Editing a minibinder against the transcriptional regulator MgrA

The starting design was a 68-residue minibinder with three helices, set against the MarR family regulator MgrA from Natranaerovirga hydrolytica. Everything described here, structures and outcomes alike, was predicted by computer and may differ from real binding.

Target sequence: MRLVYLALEKGKNKHFEKYNVTSSQGDVLFFLYCNKENQSINQKYIEEHLHLANPTVTGILKRLEEKGFIKRIKSKKDARNKIIKLTQLSYDFFEEVLKLKTDVEKMMLSGMDEEEKKQFLILLNKVFENIVQC

Starting binder: SFLERRKRNQRKARAVAEALLDKADEIEEEAKRKGEDSKETRRLVKLLYAMAVLIQLYAQFGLFFISQ

Predicted complex (target, then binder):
Amino acid sequence: MRLVYLALEKGKNKHFEKYNVTSSQGDVLFFLYCNKENQSINQKYIEEHLHLANPTVTGILKRLEEKGFIKRIKSKKDARNKIIKLTQLSYDFFEEVLKLKTDVEKMMLSGMDEEEKKQFLILLNKVFENIVQC
Amino acid sequence: SFLERRKRNQRKARAVAEALLDKADEIEEEAKRKGEDSKETRRLVKLLYAMAVLIQLYAQFGLFFISQ
């Protein structure tokens, strides 16, 4: 039992290594992805919403840009204000995360019929919502 | 903050997952000790295991995918 659990954690770490993303870089990418509908995100927005110091965010954004995950684009209204955009590489990364989630669900729930899978996933999501608290 | 809540939620998810794995182990040991290997016992163990694995996976990768 626990060996399969540890193997899944190893597979997650290999996924991050494939994209060369550290934990802190991933946190900023997930934040940007969750807020992708906001077309005006700049560094100050990230600092304020993640409660990170300016030098910390500067370093993370520099690394993400160097690795091709983001672009910094000058605002038309204020050229000193750089808007942060996700690149296709970032969308590919998140699509692979979603596929990994789906593949693991299929593996763990093999042997259940469709109604059982449906009910299990509904209950699992409710349990997870109870774990996630503000 | 967003990052503090994310870390706290990941820690809680890990604790829940470990508790589920521990419970699954206890059920397997009791069944082996009693010589009882029912289909329903094996199914319960598999469900606890699957839930533990998926909770940890969601916590590590998928919180934002679930809450969207």

The binder's first helix began beside the target's Asp27, Phe31 and Leu50 and ran past its Ile131. The second lay along a largely hydrophobic surface including the target's Val104, Met108, Phe120 and Leu124, and the third reached its Phe30, Tyr33 and Phe94. All edits were made to the binder.

Round 1. In the second helix, threonine 41 went to valine and methionine 51 to alanine. Thr41 had no steady contact, and Met51 rested on the target's Phe120. Once these edits were introduced, the binder became a much tighter one in the prediction, and the variant became the current lead. Val41 also stayed clear of the target, while Ala51 only grazed its Phe120 and Leu124. A smaller side chain may have let the helix settle better, though valine could also have helped within the binder.

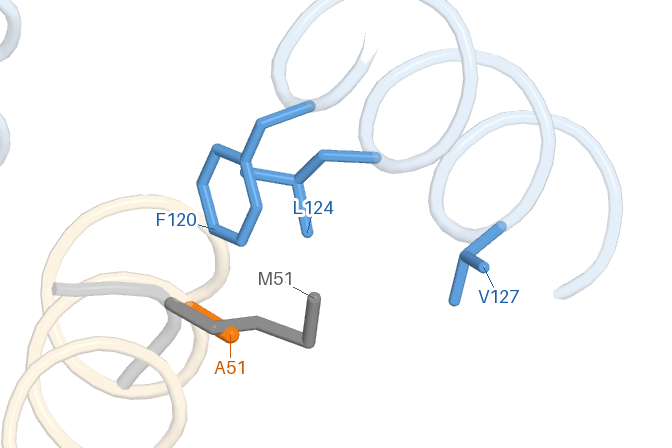
Methionine 51 to alanine beside the target's Phe120, Leu124 and Val127, with the old side chain gray, the new one orange and target residues blue. Each close-up shows one of several predicted models, with close polar atoms joined by dashes; the text counts only contacts that most of the models share.

Round 2. Lysine 7, a first-helix residue without steady contacts, went to arginine, and phenylalanine 61, which met the target's Phe30, Val97 and Leu100 from the second helix, went to leucine. Of the two, the current lead and this variant, neither was predicted to bind clearly better, so the lead stood. Arg7 formed a salt bridge with the target's Asp27 while the binder's Arg6 lost its own, and Leu61 touched the target's Val97 and Lys101. Gains and losses may have cancelled.

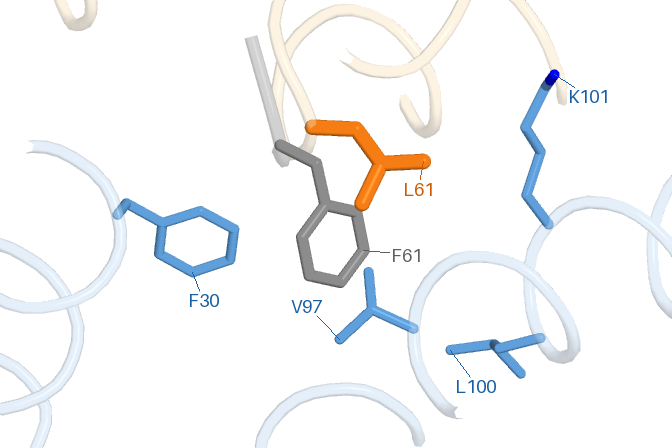
Phenylalanine 61 to leucine, with the target's Phe30, Val97, Leu100 and Lys101.

Round 3. In the second helix, lysine 46 went to arginine and alanine 50 to serine. Lys46 hydrogen-bonded to the backbone of the target's Ser110, and Ala50 sat against its Met108 and Phe120. Compared with the current lead, the variant showed a large loss of predicted affinity. Arg46 held no steady contact, and Ser50 bonded to the Met108 backbone but left Phe120. The lost lysine bond or a hydroxyl in a greasy spot could have been responsible.

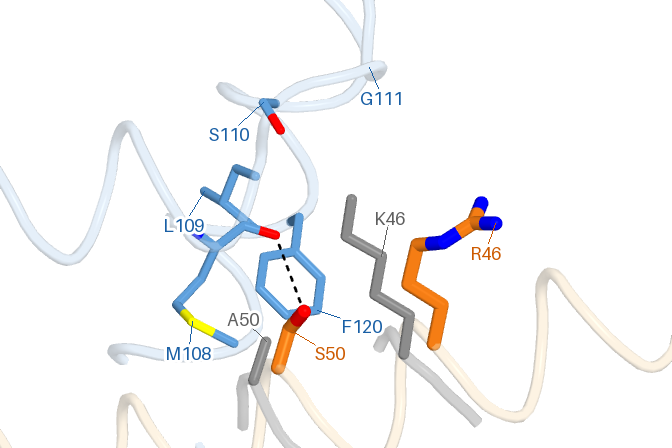
Alanine 50 to serine and lysine 46 to arginine, with the target's Met108, Ser110 and Phe120.

Round 4. Phenylalanine 2, which lay on the target's Phe30, Phe31 and Leu50, went to tyrosine, and glutamine 56, which brushed its Leu8, went to arginine. With these edits, the binder was modelled as much weaker. Tyr2 left those partners for the target's Asp27 and Leu52. Arg56 bonded to the target's Tyr5 and Glu9 but came near its positive Lys12. Lost aromatic packing and charge repulsion were both plausible costs.

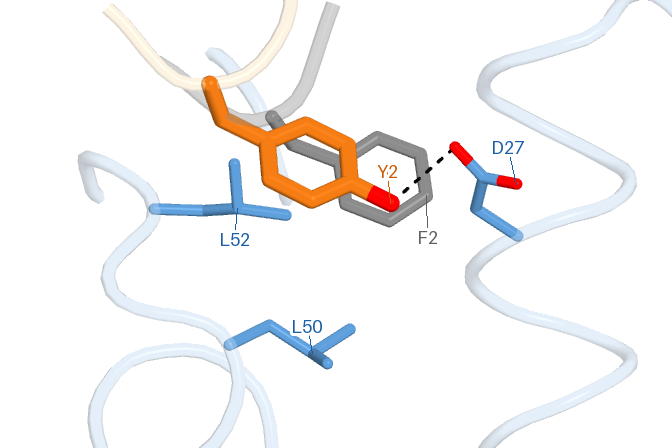
Phenylalanine 2 to tyrosine near the target's Asp27, Leu50 and Leu52, with the old binder laid onto the new pose.

Round 5. In the second helix, leucine 57 went to aspartate and alanine 59 to histidine. Leu57 touched the target's Leu8 and Val104, and Ala59 its Phe128. Of the two designs, the current lead was by far the better predicted binder. The variant could not be placed reliably, so its contacts were unknown. Burying a charge among hydrophobic residues is generally costly, and histidine may have crowded Phe128.

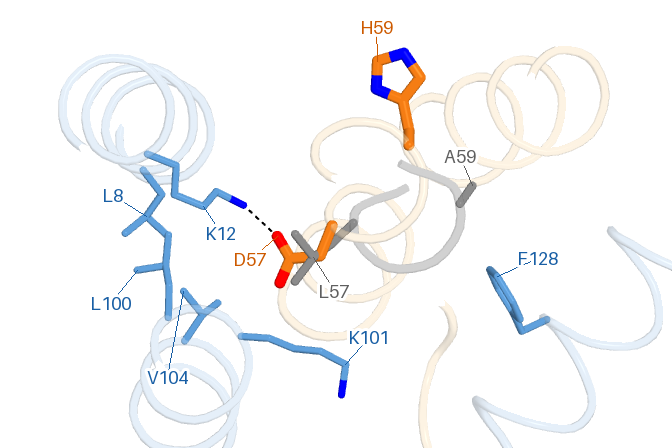
Leucine 57 to aspartate and alanine 59 to histidine, with the target's Leu8, Val104 and Phe128.

Round 6. Lysine 46, bonded to the target's Ser110 backbone, went to phenylalanine, and phenylalanine 61, against its Phe30, Val97 and Leu100, went to tyrosine. Relative to the current lead, computed affinity fell sharply. Phe46 met the target's Met1 and Met108 but could not supply the hydrogen bond. Tyr61 traded the target's Phe30 for Lys12, perhaps because its hydroxyl suited that hydrophobic site poorly.

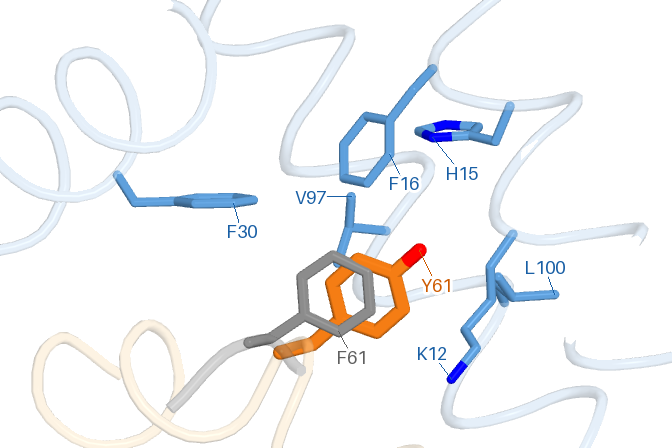
Phenylalanine 61 to tyrosine, with the target's Lys12, Phe30, Val97 and Leu100.

Round 7. Arginine 43, salt-bridged to the target's Glu116 from the second helix, went to lysine, and phenylalanine 61 again went to tyrosine. Once these edits were in, the binder became far weaker in the model. Lys43 kept the bridge, whereas Tyr61 touched the target's Phe16 and Val97 and lost Phe30 and Leu100. Two large losses sharing this tyrosine cast suspicion on it, although it was never tried alone.

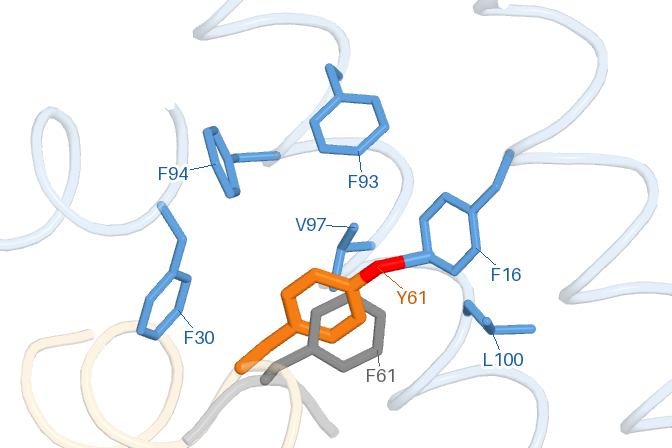
Phenylalanine 61 to tyrosine, with the target's Phe16, Phe30, Val97 and Leu100.

Round 8. Arginine 5, touching the target's Cys134 from the first helix, went to glutamate, and the terminal glutamine 68, touching its Leu98, went to phenylalanine. Between the current lead and the variant, the prediction favored the lead. Phe68 found no partner beyond Leu98, and Glu5 had no steady one. The binder's Asn9 also lost its bond to the target's Gln133 backbone, suggesting a looser hold on that end of the target.

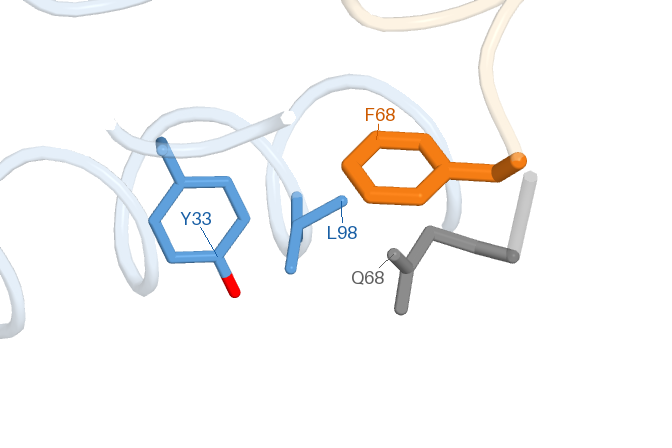
Glutamine 68 to phenylalanine, with the target's Tyr33 and Leu98.

Round 9. Alanine 59, against the target's Phe128, went to methionine, and phenylalanine 64 in the third helix went to valine. Phe64 was nestled among the target's Phe30, Tyr33, Phe94, Val97 and Leu98. Against the current lead, the variant showed a loss of predicted affinity. Met59 added the target's Val132, but Val64 reached only Tyr33 and Phe94, probably leaving the pocket underfilled.

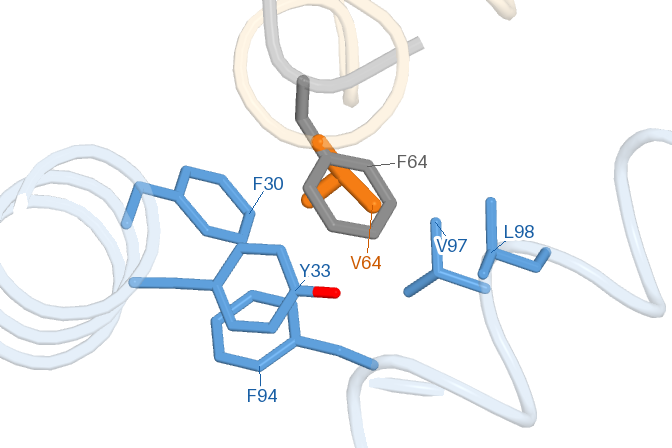
Phenylalanine 64 to valine, with the target's Phe30, Tyr33, Phe94, Val97 and Leu98.

Round 10. Phenylalanine 2, on the target's Phe30, Phe31 and Leu50, went to tryptophan, and phenylalanine 61, on its Phe30, Val97 and Leu100, went to leucine. With both introduced, the binder became tighter in the prediction and took over as the current lead. Trp2 kept the old partners and added a backbone-to-backbone hydrogen bond with the target's His49, while Leu61 touched its Lys101. The binder's Lys7 also gained a bridge to the target's Asp27. Since Leu61 had appeared in a neutral pair, the larger ring at position 2 seemed the likelier contributor, though neither edit was isolated.

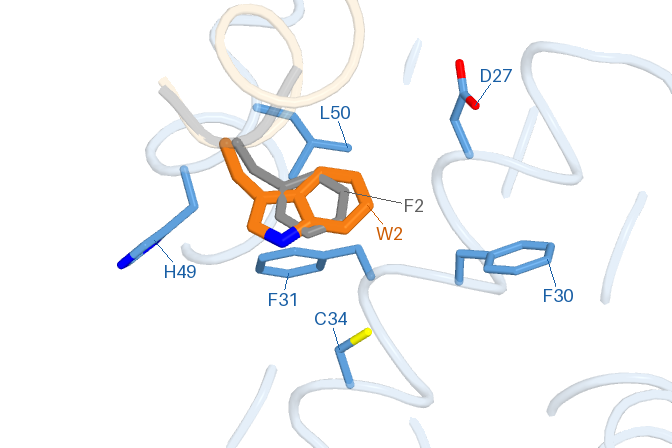
Phenylalanine 2 to tryptophan, with the target's Phe30, Phe31, His49 and Leu50.

Round 11. Tyrosine 58 went to glutamine and phenylalanine 65 to tyrosine. Tyr58 lay against the target's Lys101, Leu124 and Phe128 and hydrogen-bonded to its Glu105, while Phe65 touched its Phe30, Tyr33, Phe94 and Leu98. Of the two designs, the current lead was expected to bind much better. Gln58 retained only Phe128, and Tyr65 had no steady contact. Losing either aromatic anchor could have explained the drop.

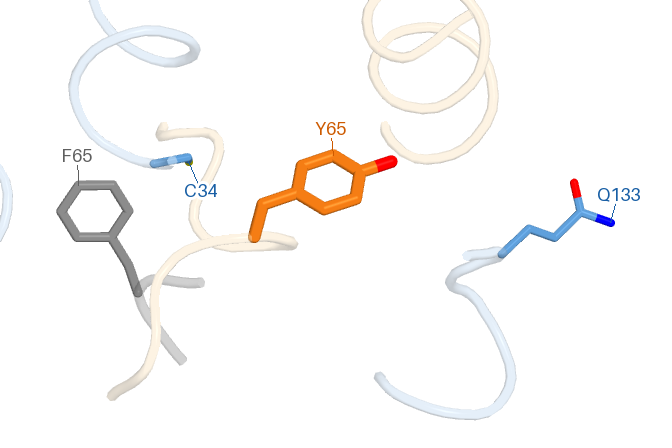
Phenylalanine 65 to tyrosine near the target's Cys34 and Gln133, with the old binder laid onto the new pose.

Round 12. Glutamine 60, which skimmed the target's Lys12 and Phe30, went to serine, and leucine 63, on its Phe128 and Val132, went to aspartate. Compared with the current lead, the variant showed a gain in predicted affinity and replaced it. Ser60 only grazed Phe30, and Asp63 met the target's Cys34. These contacts explained little, but the binder's Phe64 regained the target's Phe30 and Phe94, so the third helix may have seated better.

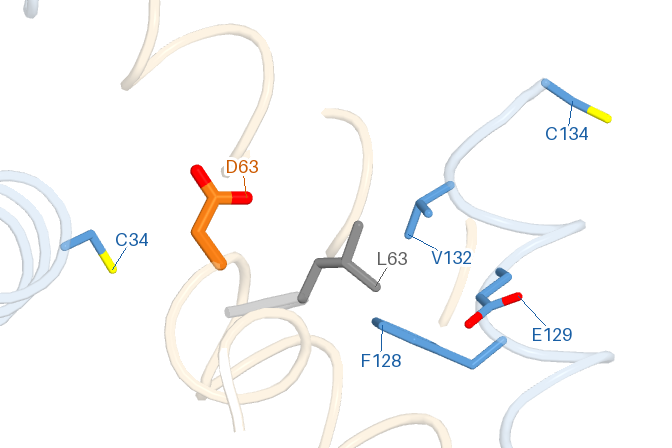
Leucine 63 to aspartate, with the target's Cys34, Phe128 and Val132.

Round 13. Lysine 7, bridged to the target's Asp27, went to tyrosine, as did phenylalanine 64, in the pocket running from the target's Phe30 to Leu98. After these edits, the binder was predicted to be weaker. Tyr7 replaced the salt bridge with a hydrogen bond, and Tyr64 touched only the target's Tyr33 and Cys34. As with valine earlier, leaving that pocket unfilled was a likely cost.

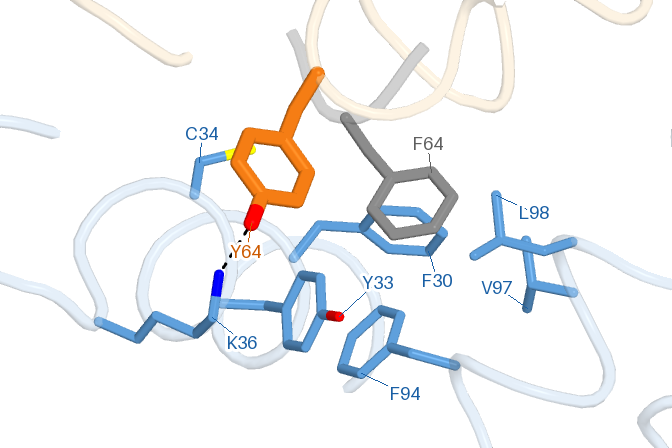
Phenylalanine 64 to tyrosine, with the target's Phe30, Tyr33, Cys34, Phe94, Val97 and Leu98.

Round 14. Arginine 6, bridged to the target's Asp27 and resting on its Phe30, went to phenylalanine. Leucine 54, against the target's Val104, Glu105 and Leu124, went to methionine. Of the two designs, the current lead was much the stronger in the model. Phe6 made no steady contact, while Met54 left Val104 and spread toward the target's Met108, Leu109 and Phe120. The broader reach apparently did not offset the lost charge pair, and may itself have fitted poorly.

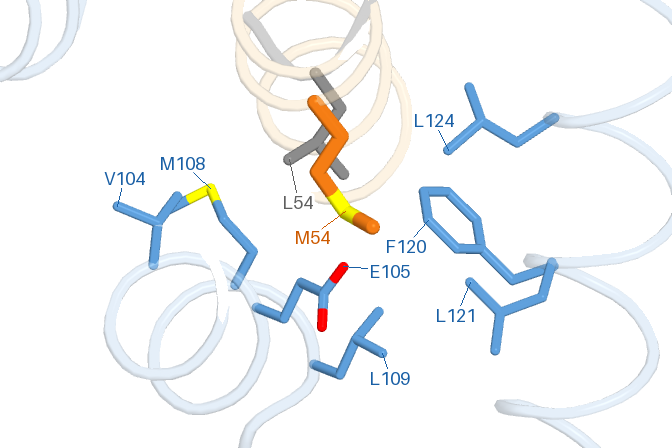
Leucine 54 to methionine, with the target's Val104, Glu105, Met108, Leu109, Phe120 and Leu124.

Round 15. Leucine 47, on the target's Met112 and Phe120, went to isoleucine, and glutamine 68, on its Leu98, went to aspartate. Relative to the current lead, the variant showed a large loss of computed affinity. Ile47 scarcely reached either partner, and Asp68 lost steady contact. Isoleucine's branching near the backbone may have spoiled the fit, and a short charged side chain was probably a poor neighbor for Leu98.

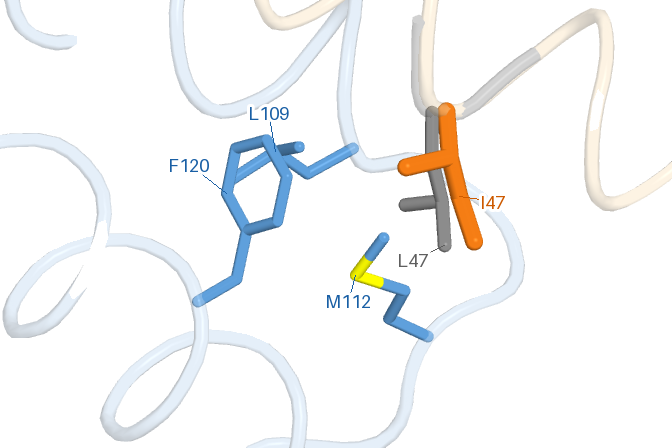
Leucine 47 to isoleucine, with the target's Leu109, Met112 and Phe120.

Round 16. Serine 1, beside the target's Leu50 and His51, went to asparagine, and valine 16, on its Ile131 from the first helix, went to aspartate. Once these edits were introduced, the binder became weaker in the prediction. Asn1 bonded to the target's His49 backbone, but the binder's Trp2 lost its bond there. Asp16 hardly touched Ile131, so the variant seemed to have swapped one hydrogen bond for another while giving up a hydrophobic contact.

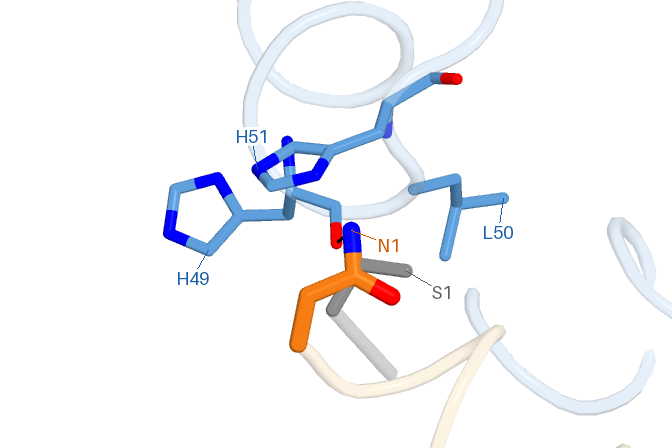
Serine 1 to asparagine, with the target's His49, Leu50 and His51.

The best design overall was the lead from round 12, carrying Trp2, Val41, Ala51, Ser60, Leu61 and Asp63. It was predicted to bind far better than the start, with a confidently modelled interface.

Final binder: SWLERRKRNQRKARAVAEALLDKADEIEEEAKRKGEDSKEVRRLVKLLYAAAVLIQLYASLGDFFISQ

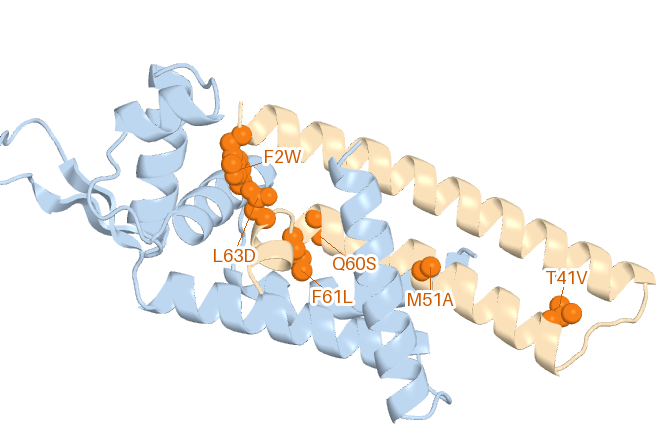
The whole final complex, with the target pale blue, the binder pale orange and side chains that differ from the start as orange spheres.

Because edits came in pairs, preferences at single positions remained inferences. The predictions favored a hydrophobic second helix, with the binder's Leu47, Ala50, Ala51, Leu54 and Leu57 covering the target's surface from Val104 to Leu124, and small residues at binder positions 50, 51 and 59. They favored aromatic anchors: the binder's Trp2 on the target's Phe30, Phe31 and Leu50, Tyr58 on its Phe128 and bonded to its Glu105, and Phe64 in the pocket around its Phe94. Around the edges, they favored positive binder residues at 6 and 7 for the target's Asp27 and at 43 for its Glu116, and lysine at 46 for its Ser110 backbone. They disfavored variants with tyrosine replacing phenylalanine at binder positions 2, 61, 64 or 65, or with aspartate facing hydrophobic target residues at 16, 57 or 68, although aspartate was accommodated at 63.